Computed binding changes in a nanobody against an LTD domain-containing protein

The most distinctive residue of this site is a glycine. It has no side chain, and it lies in a strand between an aspartate and a run of two basic and two aromatic residues, so a binder meets exposed backbone, positive charge and flat hydrophobic surface within a few positions. The target is an LTD domain-containing protein from an Acidobacteriota bacterium, and the binder is a nanobody (VHH). Structures and binding changes alike were calculated by a model; none was observed in an experiment, and whether any design really binds is unknown. Numbering is sequential along each chain.

Target sequence: MLIVILNIPTHAHHAFGAEFDPNRPILLKGPIVRVEWVNPHTWIHVEVTADDGSKAIWMVEGGTPNTLLRRGLRRDYIQPGTVVVVDGYQSKDRTTRANARDLTFEDGRKFFMGSSGTGAPYDNDRR

Starting nanobody: QVQLQESGGGLVQPGGSLRLSCAASGRTLSDANMSWFRQAPGKEREFVATALSIGGRTFYADSVQGRFTVSRDNAKNTVYLQMNSLKPEDTAVYYCAIFLVDYGGVRETYWGQGTQVTVSS

Here is the predicted structure of the unmutated complex.
Amino acid sequence: MLIVILNIPTHAHHAFGAEFDPNRPILLKGPIVRVEWVNPHTWIHVEVTADDGSKAIWMVEGGTPNTLLRRGLRRDYIQPGTVVVVDGYQSKDRTTRANARDLTFEDGRKFFMGSSGTGAPYDNDRR
Amino acid sequence: QVQLQESGGGLVQPGGSLRLSCAASGRTLSDANMSWFRQAPGKEREFVATALSIGGRTFYADSVQGRFTVSRDNAKNTVYLQMNSLKPEDTAVYYCAIFLVDYGGVRETYWGQGTQVTVSS
């Protein structure tokens, strides 16, 4: 019996689940304070203000720079100071890190930020 | 393939109210963001309000905050804009916009034809 085949991570079909929790959906709103256009993931840093006025910086993971650019996410759209809404999933360690599904601007325009084929919940969406 | 039908515009006195509707058809729109924009003569089109597909979340331009309410009825594929305490400065053509991301991550945007709102004594 080849039980080892069921546990081989080289297929990466559950790479989302290695770091992020599909059962902890989050919705973040705030200004972008930093953008890192790096491989293998673009990171967007968003300052979120809680109801009590306290602030936290969330590190939001998206797809590779090339993937996001091919989807039409222009560099001038995501600059420090731009207010965005991120829906996605929090890290399993419950820190202020998230994997993004969609990035939405205040006027309603939206972009799919995720990486396909990672096992994330949005892999089943009609995107 | 998404068709938008706007209604509810007209002439109203300052301080009055109007309710705009935008009915959308052609596909399931539960994952779409639905927004209102407006354009006054000689000015650029500006954002008014948005109803996001997720979390019941809404956003408003500062100029309408507290006076306008956007809402959506997913069963009717319709977004509404309730406009209260109207001012002459609200005079504009109001446009409904629908924002989607299709299979493969490509953005889709649909605009209505616009409905005139005139606030005048």

In the starting model, the glycine, target Gly108, was met by binder Asn33 in CDR1 and Phe99 in CDR3. CDR2 covered target Leu27, Lys29, Val85 and Asp87, while the rest of CDR3 reached Lys110, Phe111, Phe112 and Arg127. Each mutant below was compared with the working design, meaning the best one so far.

The first mutant carried p.Asn33Asp in CDR1. The Asn33 side chain hydrogen-bonded to target Thr104 and to the backbone of Gly108, and also lay against that glycine. My guess, from the model, is that p.Asn33Asp weakens binding greatly. The change was dropped. The mutant could not be placed with confidence, so its contacts are unknown; the negative charge that Asp brings may not suit a spot served by a neutral amide.

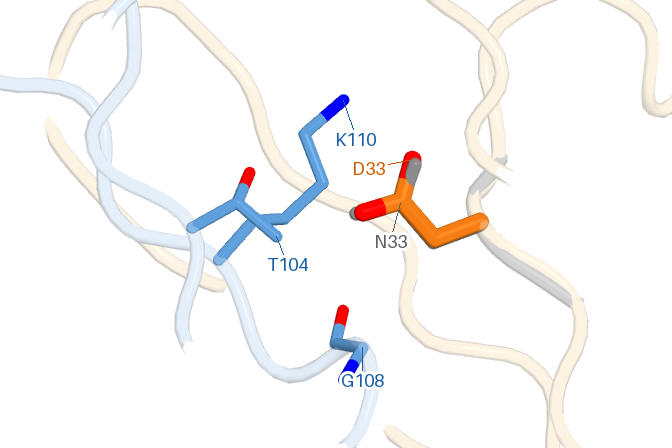
Close-up of p.Asn33Asp laid onto the earlier pose, with the old side chain in gray, the new one in orange and target Thr104, Gly108 and Lys110 in blue. These views use one predicted model apiece and draw its polar contacts as dashes; only those that persist from model to model count as bonds in the text.

The next mutant combined two CDR1 changes, p.Asp31Ser and p.Ser35Gly. The backbone of Asp31 hydrogen-bonded to target Lys110, and the Ser35 side chain to the backbone of Asp107. With the working design as the baseline, the pair was predicted to lower affinity for the target by a wide margin, and it was not kept. No reliable placement came out of the model. Glycine has no side chain with which to replace the Ser35 bond, which may have contributed, but the two changes were not separated.

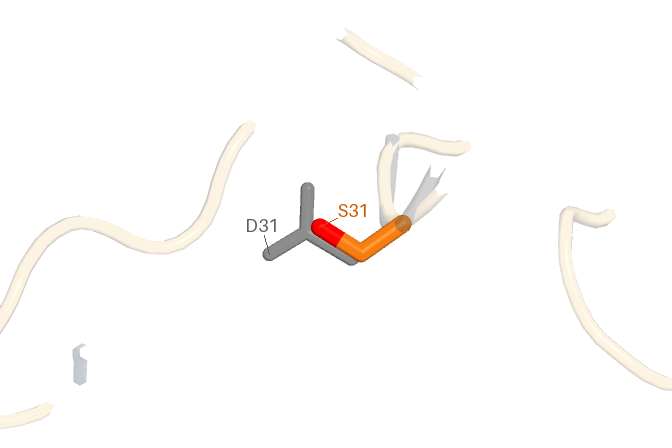
Close-up of p.Asp31Ser laid onto the earlier pose, with no target residue close enough to be drawn.

Position 33 was then changed again, to p.Asn33Thr, with the same Asn33 contacts to Thr104 and Gly108 at stake. Carrying p.Asn33Thr, the modelled complex appeared far less stable than the working design, which stayed as it was. The new contacts could not be read with confidence. Threonine can still form hydrogen bonds, so polarity alone seems not to be enough; its shorter side chain may be the difficulty.

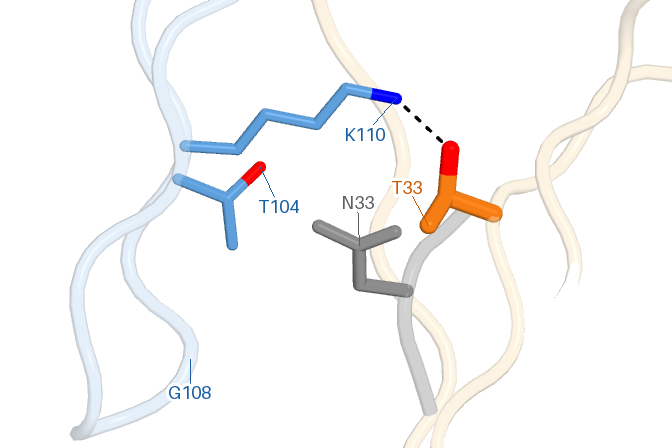
Close-up of p.Asn33Thr with target Thr104, Gly108 and Lys110.

Two CDR3 changes came together in the next mutant, p.Tyr103Glu and p.Arg107Leu. Tyr103 had lain against target Arg127, and Arg107 against Phe111. Introduced into the binder, the pair gave a predicted affinity that was greatly improved, and both changes were carried forward. Glu103 stayed on Arg127, and Leu107 touched both Arg109 and Phe111. Binder Leu52 also gained Thr104, and Val106 gained Arg71. Charge offers a likely reason, since a basic side chain left a basic surface and an acidic one arrived beside Arg127, though the two contributions were not isolated.

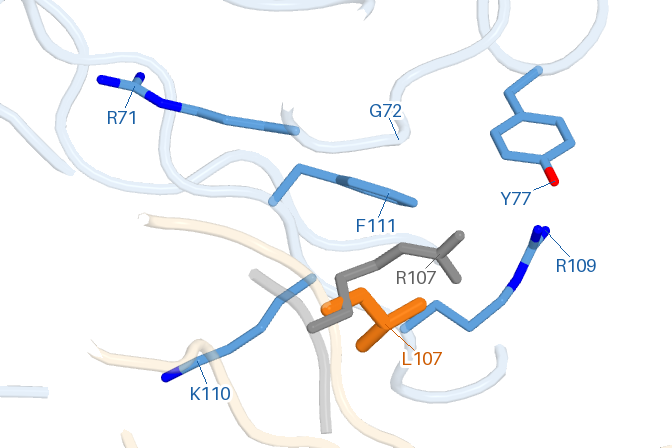
Close-up of p.Arg107Leu with target Arg71, Gly72, Tyr77, Arg109, Lys110 and Phe111.

The next mutant paired p.Phe99Tyr with p.Leu107Arg, both in CDR3. Phe99 covered target Gly108 and Arg109, and Leu107 covered Arg109 and Phe111. My guess, again from the model, is that the pair weakens binding severely. Neither change was kept. The model settled on no trustworthy arrangement, but an arginine returned to the neighbourhood of Arg109 could well be repelled.

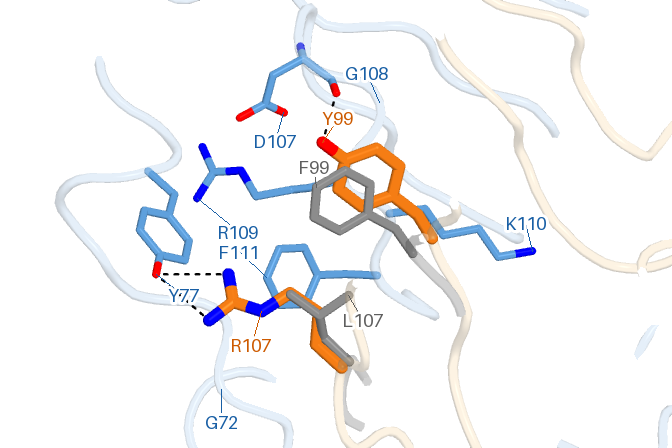
Close-up of p.Leu107Arg and p.Phe99Tyr with target residues including Asp107, Gly108, Arg109, Lys110 and Phe111.

In CDR3, p.Val101Leu was tried alone. Val101 touched target Lys110 and Phe111. With the working design as the baseline, p.Val101Leu was predicted to raise affinity for the target, and it was carried forward. Leu101 kept both contacts and added Phe112. Binder Arg57 gained Lys29 and Val85, while Val106 lost Arg71. The larger hydrophobic side chain probably covers more of the phenylalanine pair.

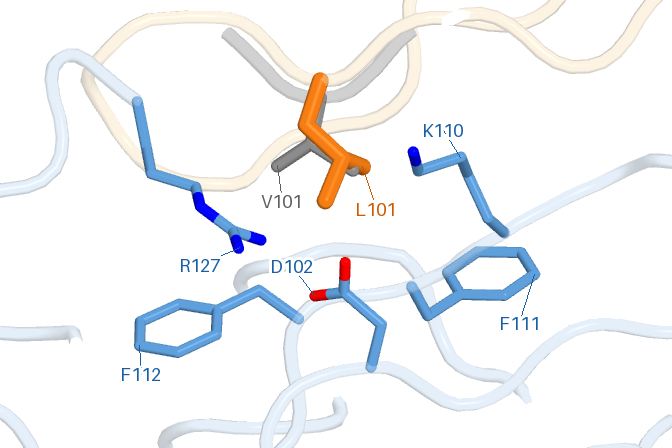
Close-up of p.Val101Leu with target Asp102, Lys110, Phe111, Phe112 and Arg127.

The next mutant joined p.Ser53Thr in CDR2 to p.Gly105Gln in CDR3. Both old residues were marginal, Ser53 grazing target Lys110 and Gly105 grazing Arg71 and Phe112. Carrying both changes, the complex appeared much less stable than the working design in the prediction, and they were discarded. The pose was too uncertain to interpret. A long side chain where glycine had none may have caused crowding, but the pair leaves this open.

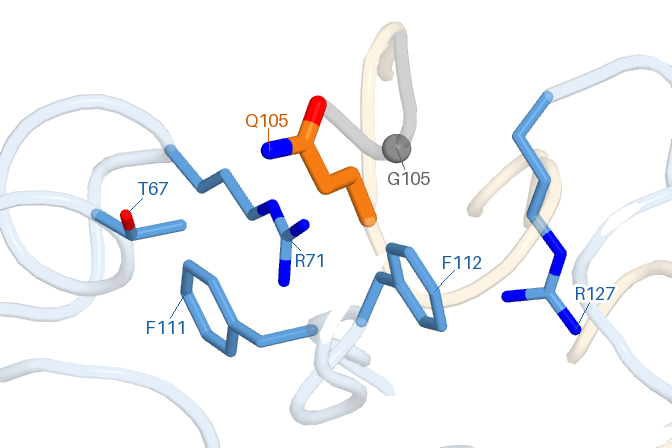
Close-up of p.Gly105Gln laid onto the earlier pose, with target Thr67, Arg71, Phe111, Phe112 and Arg127.

In CDR2, p.Phe59Ile replaced an aromatic residue that lay over target Lys29, Val85 and Glu106. Introduced into the binder, p.Phe59Ile gave a predicted affinity that was badly compromised, and Phe59 was retained. Ile59 held only Glu106. Binder Thr50 also lost Asp107, and Arg57 moved away from Lys29. This spread of losses beyond position 59 may explain the drop.

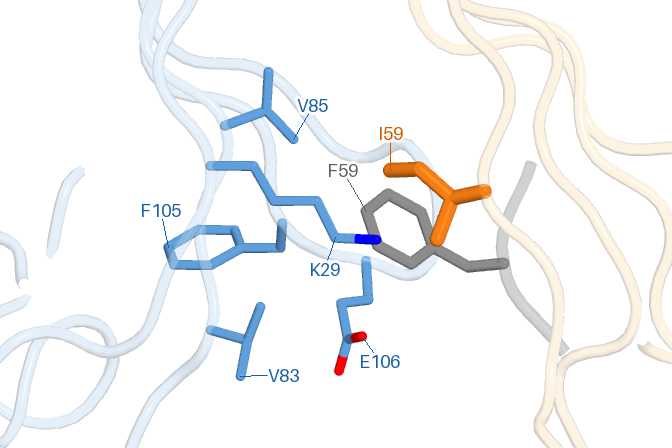
Close-up of p.Phe59Ile with target Lys29, Val83, Val85, Phe105 and Glu106.

The next mutant combined p.Leu52Asn in CDR2 with p.Leu107Val in CDR3. Leu52 touched target Val85 and Thr104, and Leu107 touched Arg109 and Phe111. My guess, following the computed result, is that the pair weakens binding strongly. The working design was unchanged. No dependable contacts were obtained. Both changes reduce hydrophobic surface, one by polarity and the other by size, and either could be responsible.

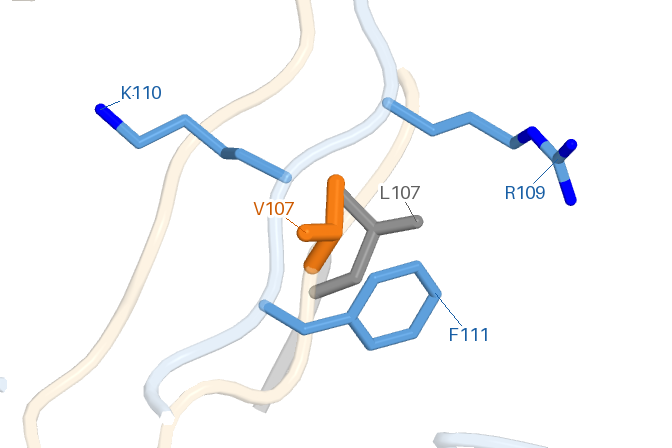
Close-up of p.Leu107Val laid onto the earlier pose, with target Arg109, Lys110 and Phe111.

Next came p.Phe59Lys in CDR2 with p.Glu103Ile in CDR3. Phe59 covered target Lys29, Val85 and Glu106, and Glu103 shared a backbone-to-backbone hydrogen bond with Arg127. With the working design as the baseline, the pair was predicted to lower affinity for the target sharply, and it was rejected. The model gave no clear view of the new side chains. Lysine would bring positive charge towards Lys29, and isoleucine would remove negative charge near Arg127; both are plausible faults.

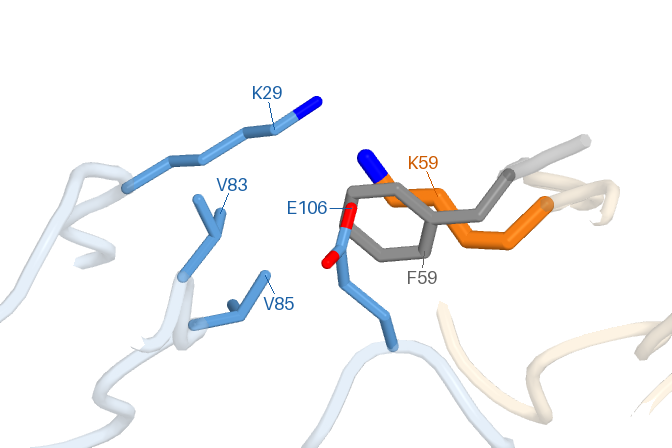
Close-up of p.Phe59Lys with target Lys29, Val83, Val85 and Glu106.

The following mutant carried p.Gly55Pro in CDR2 and p.Phe99Ile in CDR3. Gly55 made only slight contact with target Leu27, whereas Phe99 covered Gly108 and Arg109. Carrying the two changes, the modelled complex appeared far less stable than the working design, and neither was adopted. Its geometry was unresolved. Proline stiffens a loop and isoleucine lacks an aromatic ring, but the result does not say which mattered.

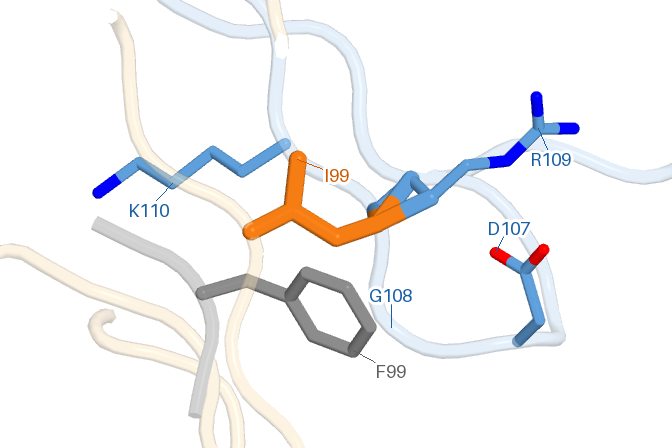
Close-up of p.Phe99Ile with target Asp107, Gly108, Arg109 and Lys110.

Two changes to isoleucine were then combined, p.Arg57Ile in CDR2 and p.Val106Ile in CDR3. Arg57 touched target Leu27, Lys29 and Val85, with its charge close to the like charge of Lys29, and Val106 only skimmed Arg71. Introduced into the binder, the pair gave a predicted affinity that was improved, and both changes were carried forward. Ile57 kept Leu27 and Val85, Ile106 settled against Arg71, and binder Phe59 gained Val83. Relief of the repulsion at Lys29 is a reasonable explanation, although Ile106 may have contributed as much.

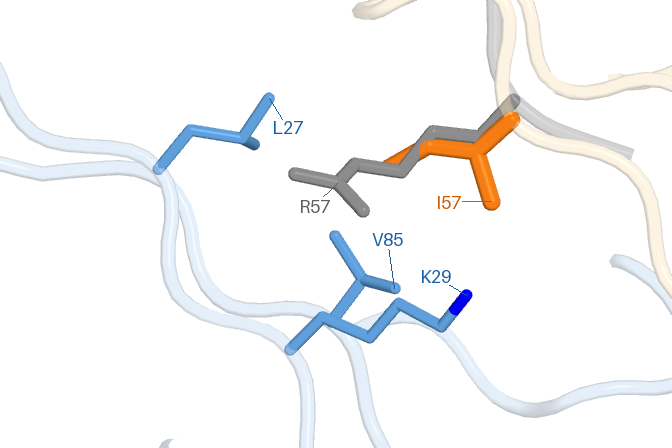
Close-up of p.Arg57Ile with target Leu27, Lys29 and Val85.

The next mutant placed two phenylalanines, p.Asn33Phe in CDR1 and p.Leu52Phe in CDR2. By now Asn33 hydrogen-bonded only to the backbone of target Gly108, which it also touched, and Leu52 covered Val85 and Thr104. My guess, based on the prediction, is that the pair weakens binding heavily. Both changes were set aside. The new contacts remained undefined, but phenylalanine cannot replace the side-chain hydrogen bond of Asn33.

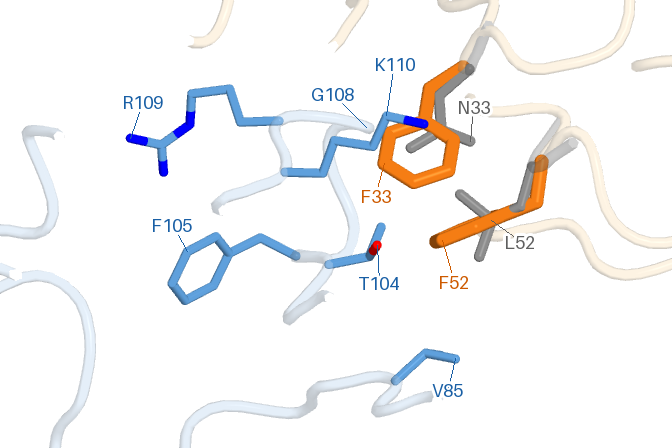
Close-up of p.Asn33Phe and p.Leu52Phe laid onto the earlier pose, with target residues including Val85, Thr104, Gly108 and Lys110.

In CDR3, p.Phe99Tyr was now tested alone, on a residue that covered target Gly108 and Arg109. With the working design as the baseline, it was predicted to keep affinity for the target about level, and it was not carried forward. Tyr99 held both contacts, while binder Phe37 lost Asp107. Retention of the aromatic ring probably explains the tolerance. The earlier loss with p.Leu107Arg therefore points towards Arg107, with the caution that the background had since changed.

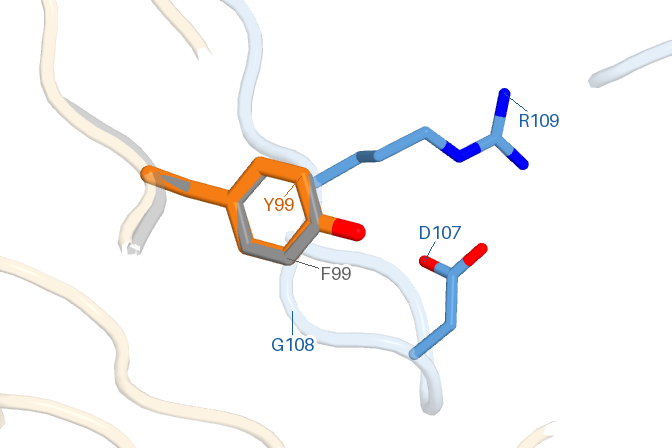
Close-up of p.Phe99Tyr with target Asp107, Gly108 and Arg109.

Two CDR1 changes followed, p.Asn33Ile and p.Ser35Glu. Asn33 bonded to the backbone of target Gly108, and Ser35 to that of Asp107. Carrying them, the complex was predicted to be much less stable than the working design, which was left alone. The model was not sure of the mutant's position. Isoleucine cannot hydrogen-bond through its side chain, and glutamate would bring negative charge near Asp107, so either may be at fault.

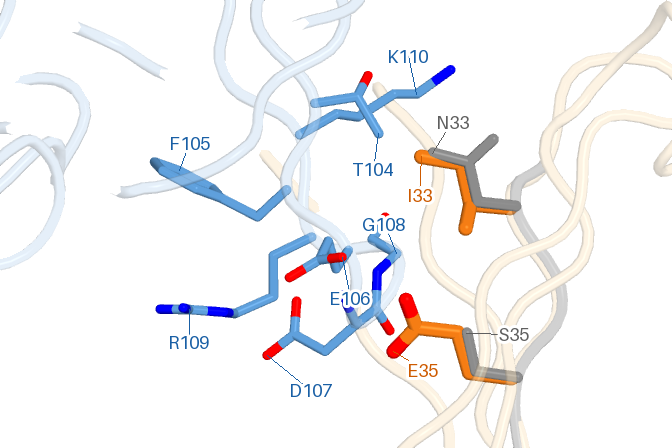
Close-up of p.Asn33Ile and p.Ser35Glu laid onto the earlier pose, with target residues including Thr104, Asp107, Gly108 and Lys110.

In CDR2, p.Ser53Tyr replaced a residue that only brushed target Lys110. Introduced into the binder, it gave a predicted affinity that was conserved, and the working design kept Ser53. Tyr53 hydrogen-bonded to Asp87 and binder Asn33 regained Thr104, but binder Ile54 lost Asp87. These gains and losses may roughly cancel.

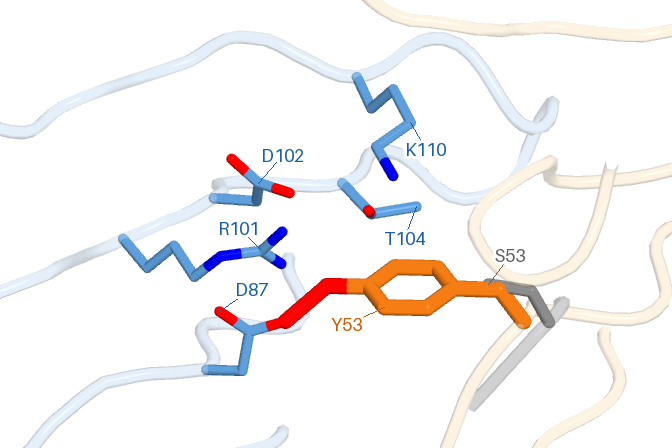
Close-up of p.Ser53Tyr with target Asp87, Arg101, Asp102, Thr104 and Lys110.

In CDR3, p.Leu107Phe altered the residue that touched target Arg109 and Phe111. My guess, from the computed comparison, is that p.Leu107Phe weakens binding, though less drastically than many of the earlier changes. Leu107 was kept. Phe107 stayed on Phe111 but lost Arg109, so the bulkier ring may fit less well here.

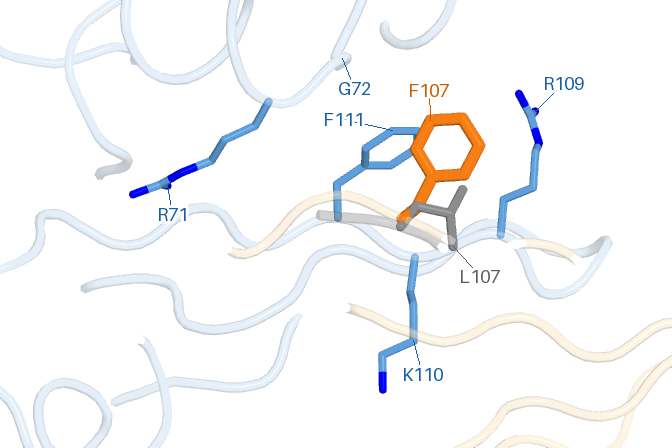
Close-up of p.Leu107Phe with target Arg71, Gly72, Arg109, Lys110 and Phe111.

The next mutant combined p.Ser53Tyr with p.Phe59Ile, both in CDR2. Ser53 grazed target Lys110, and Phe59 covered Lys29, Val83, Val85 and Glu106. With the working design as the baseline, the pair was predicted to keep affinity for the target about the same, and it was not adopted. Tyr53 hydrogen-bonded to Asp87 and touched Lys110, Ile59 kept only Glu106, and Asn33 regained Thr104. The new Tyr53 contacts may have offset those lost at position 59.

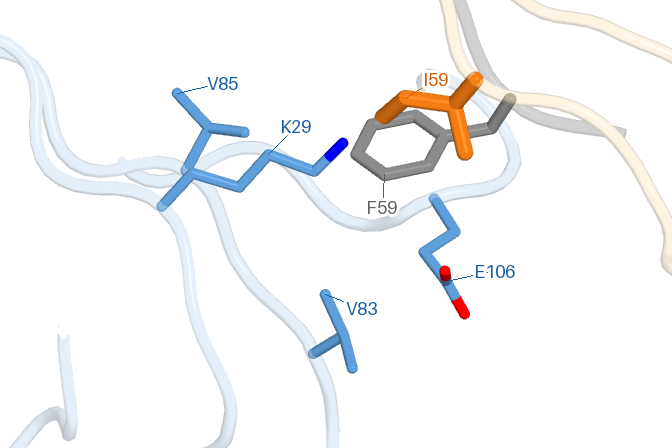
Close-up of p.Phe59Ile with target Lys29, Val83, Val85 and Glu106.

The overall best was therefore the working design that held p.Arg57Ile, p.Val101Leu, p.Tyr103Glu, p.Val106Ile and p.Arg107Leu, with a predicted affinity far better than that of the start.

Best design: QVQLQESGGGLVQPGGSLRLSCAASGRTLSDANMSWFRQAPGKEREFVATALSIGGITFYADSVQGRFTVSRDNAKNTVYLQMNSLKPEDTAVYYCAIFLLDEGGILETYWGQGTQVTVSS

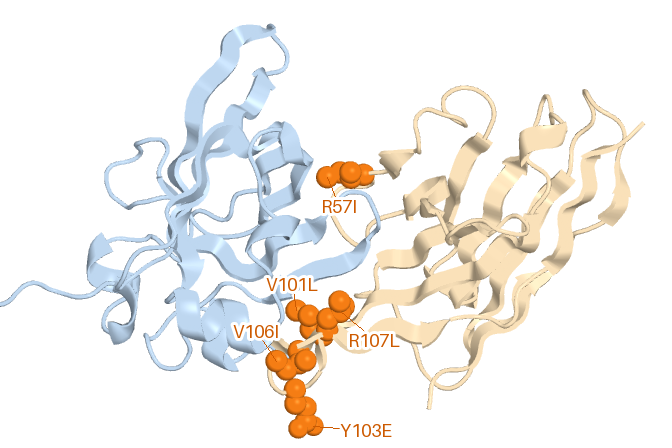
The whole final complex, with the target in pale blue, the binder in pale orange and the side chains that differ from the start as orange spheres.

The predictions favor a binder that keeps Asn33 for the backbone of target Gly108, as all four replacements fell far behind, two of them as single changes. Ser35, which bonds to the backbone of Asp107, is best left alone, though it was only tested in pairs. Position 99 wants an aromatic side chain over Gly108 and Arg109, and Phe and Tyr served about equally.

Around target Arg109 to Phe112, the model favors medium-sized hydrophobic side chains, with leucine at 101 and 107. Phenylalanine at 107 was worse, and valine and arginine there appeared only in losing pairs. Isoleucine at 57 and 106 and glutamate at 103 came with gains, but always in company, so their separate worth is unproven.

Leu52 over Val85 and Thr104 is prudent to keep, on paired evidence alone. Phe59 is the safer choice, yet isoleucine was tolerated once Tyr53 was present in the later background. What to avoid, on these predictions, is added positive charge near Lys29 or Arg109, and loss of the side-chain hydrogen bonds that CDR1 makes to the target's backbone.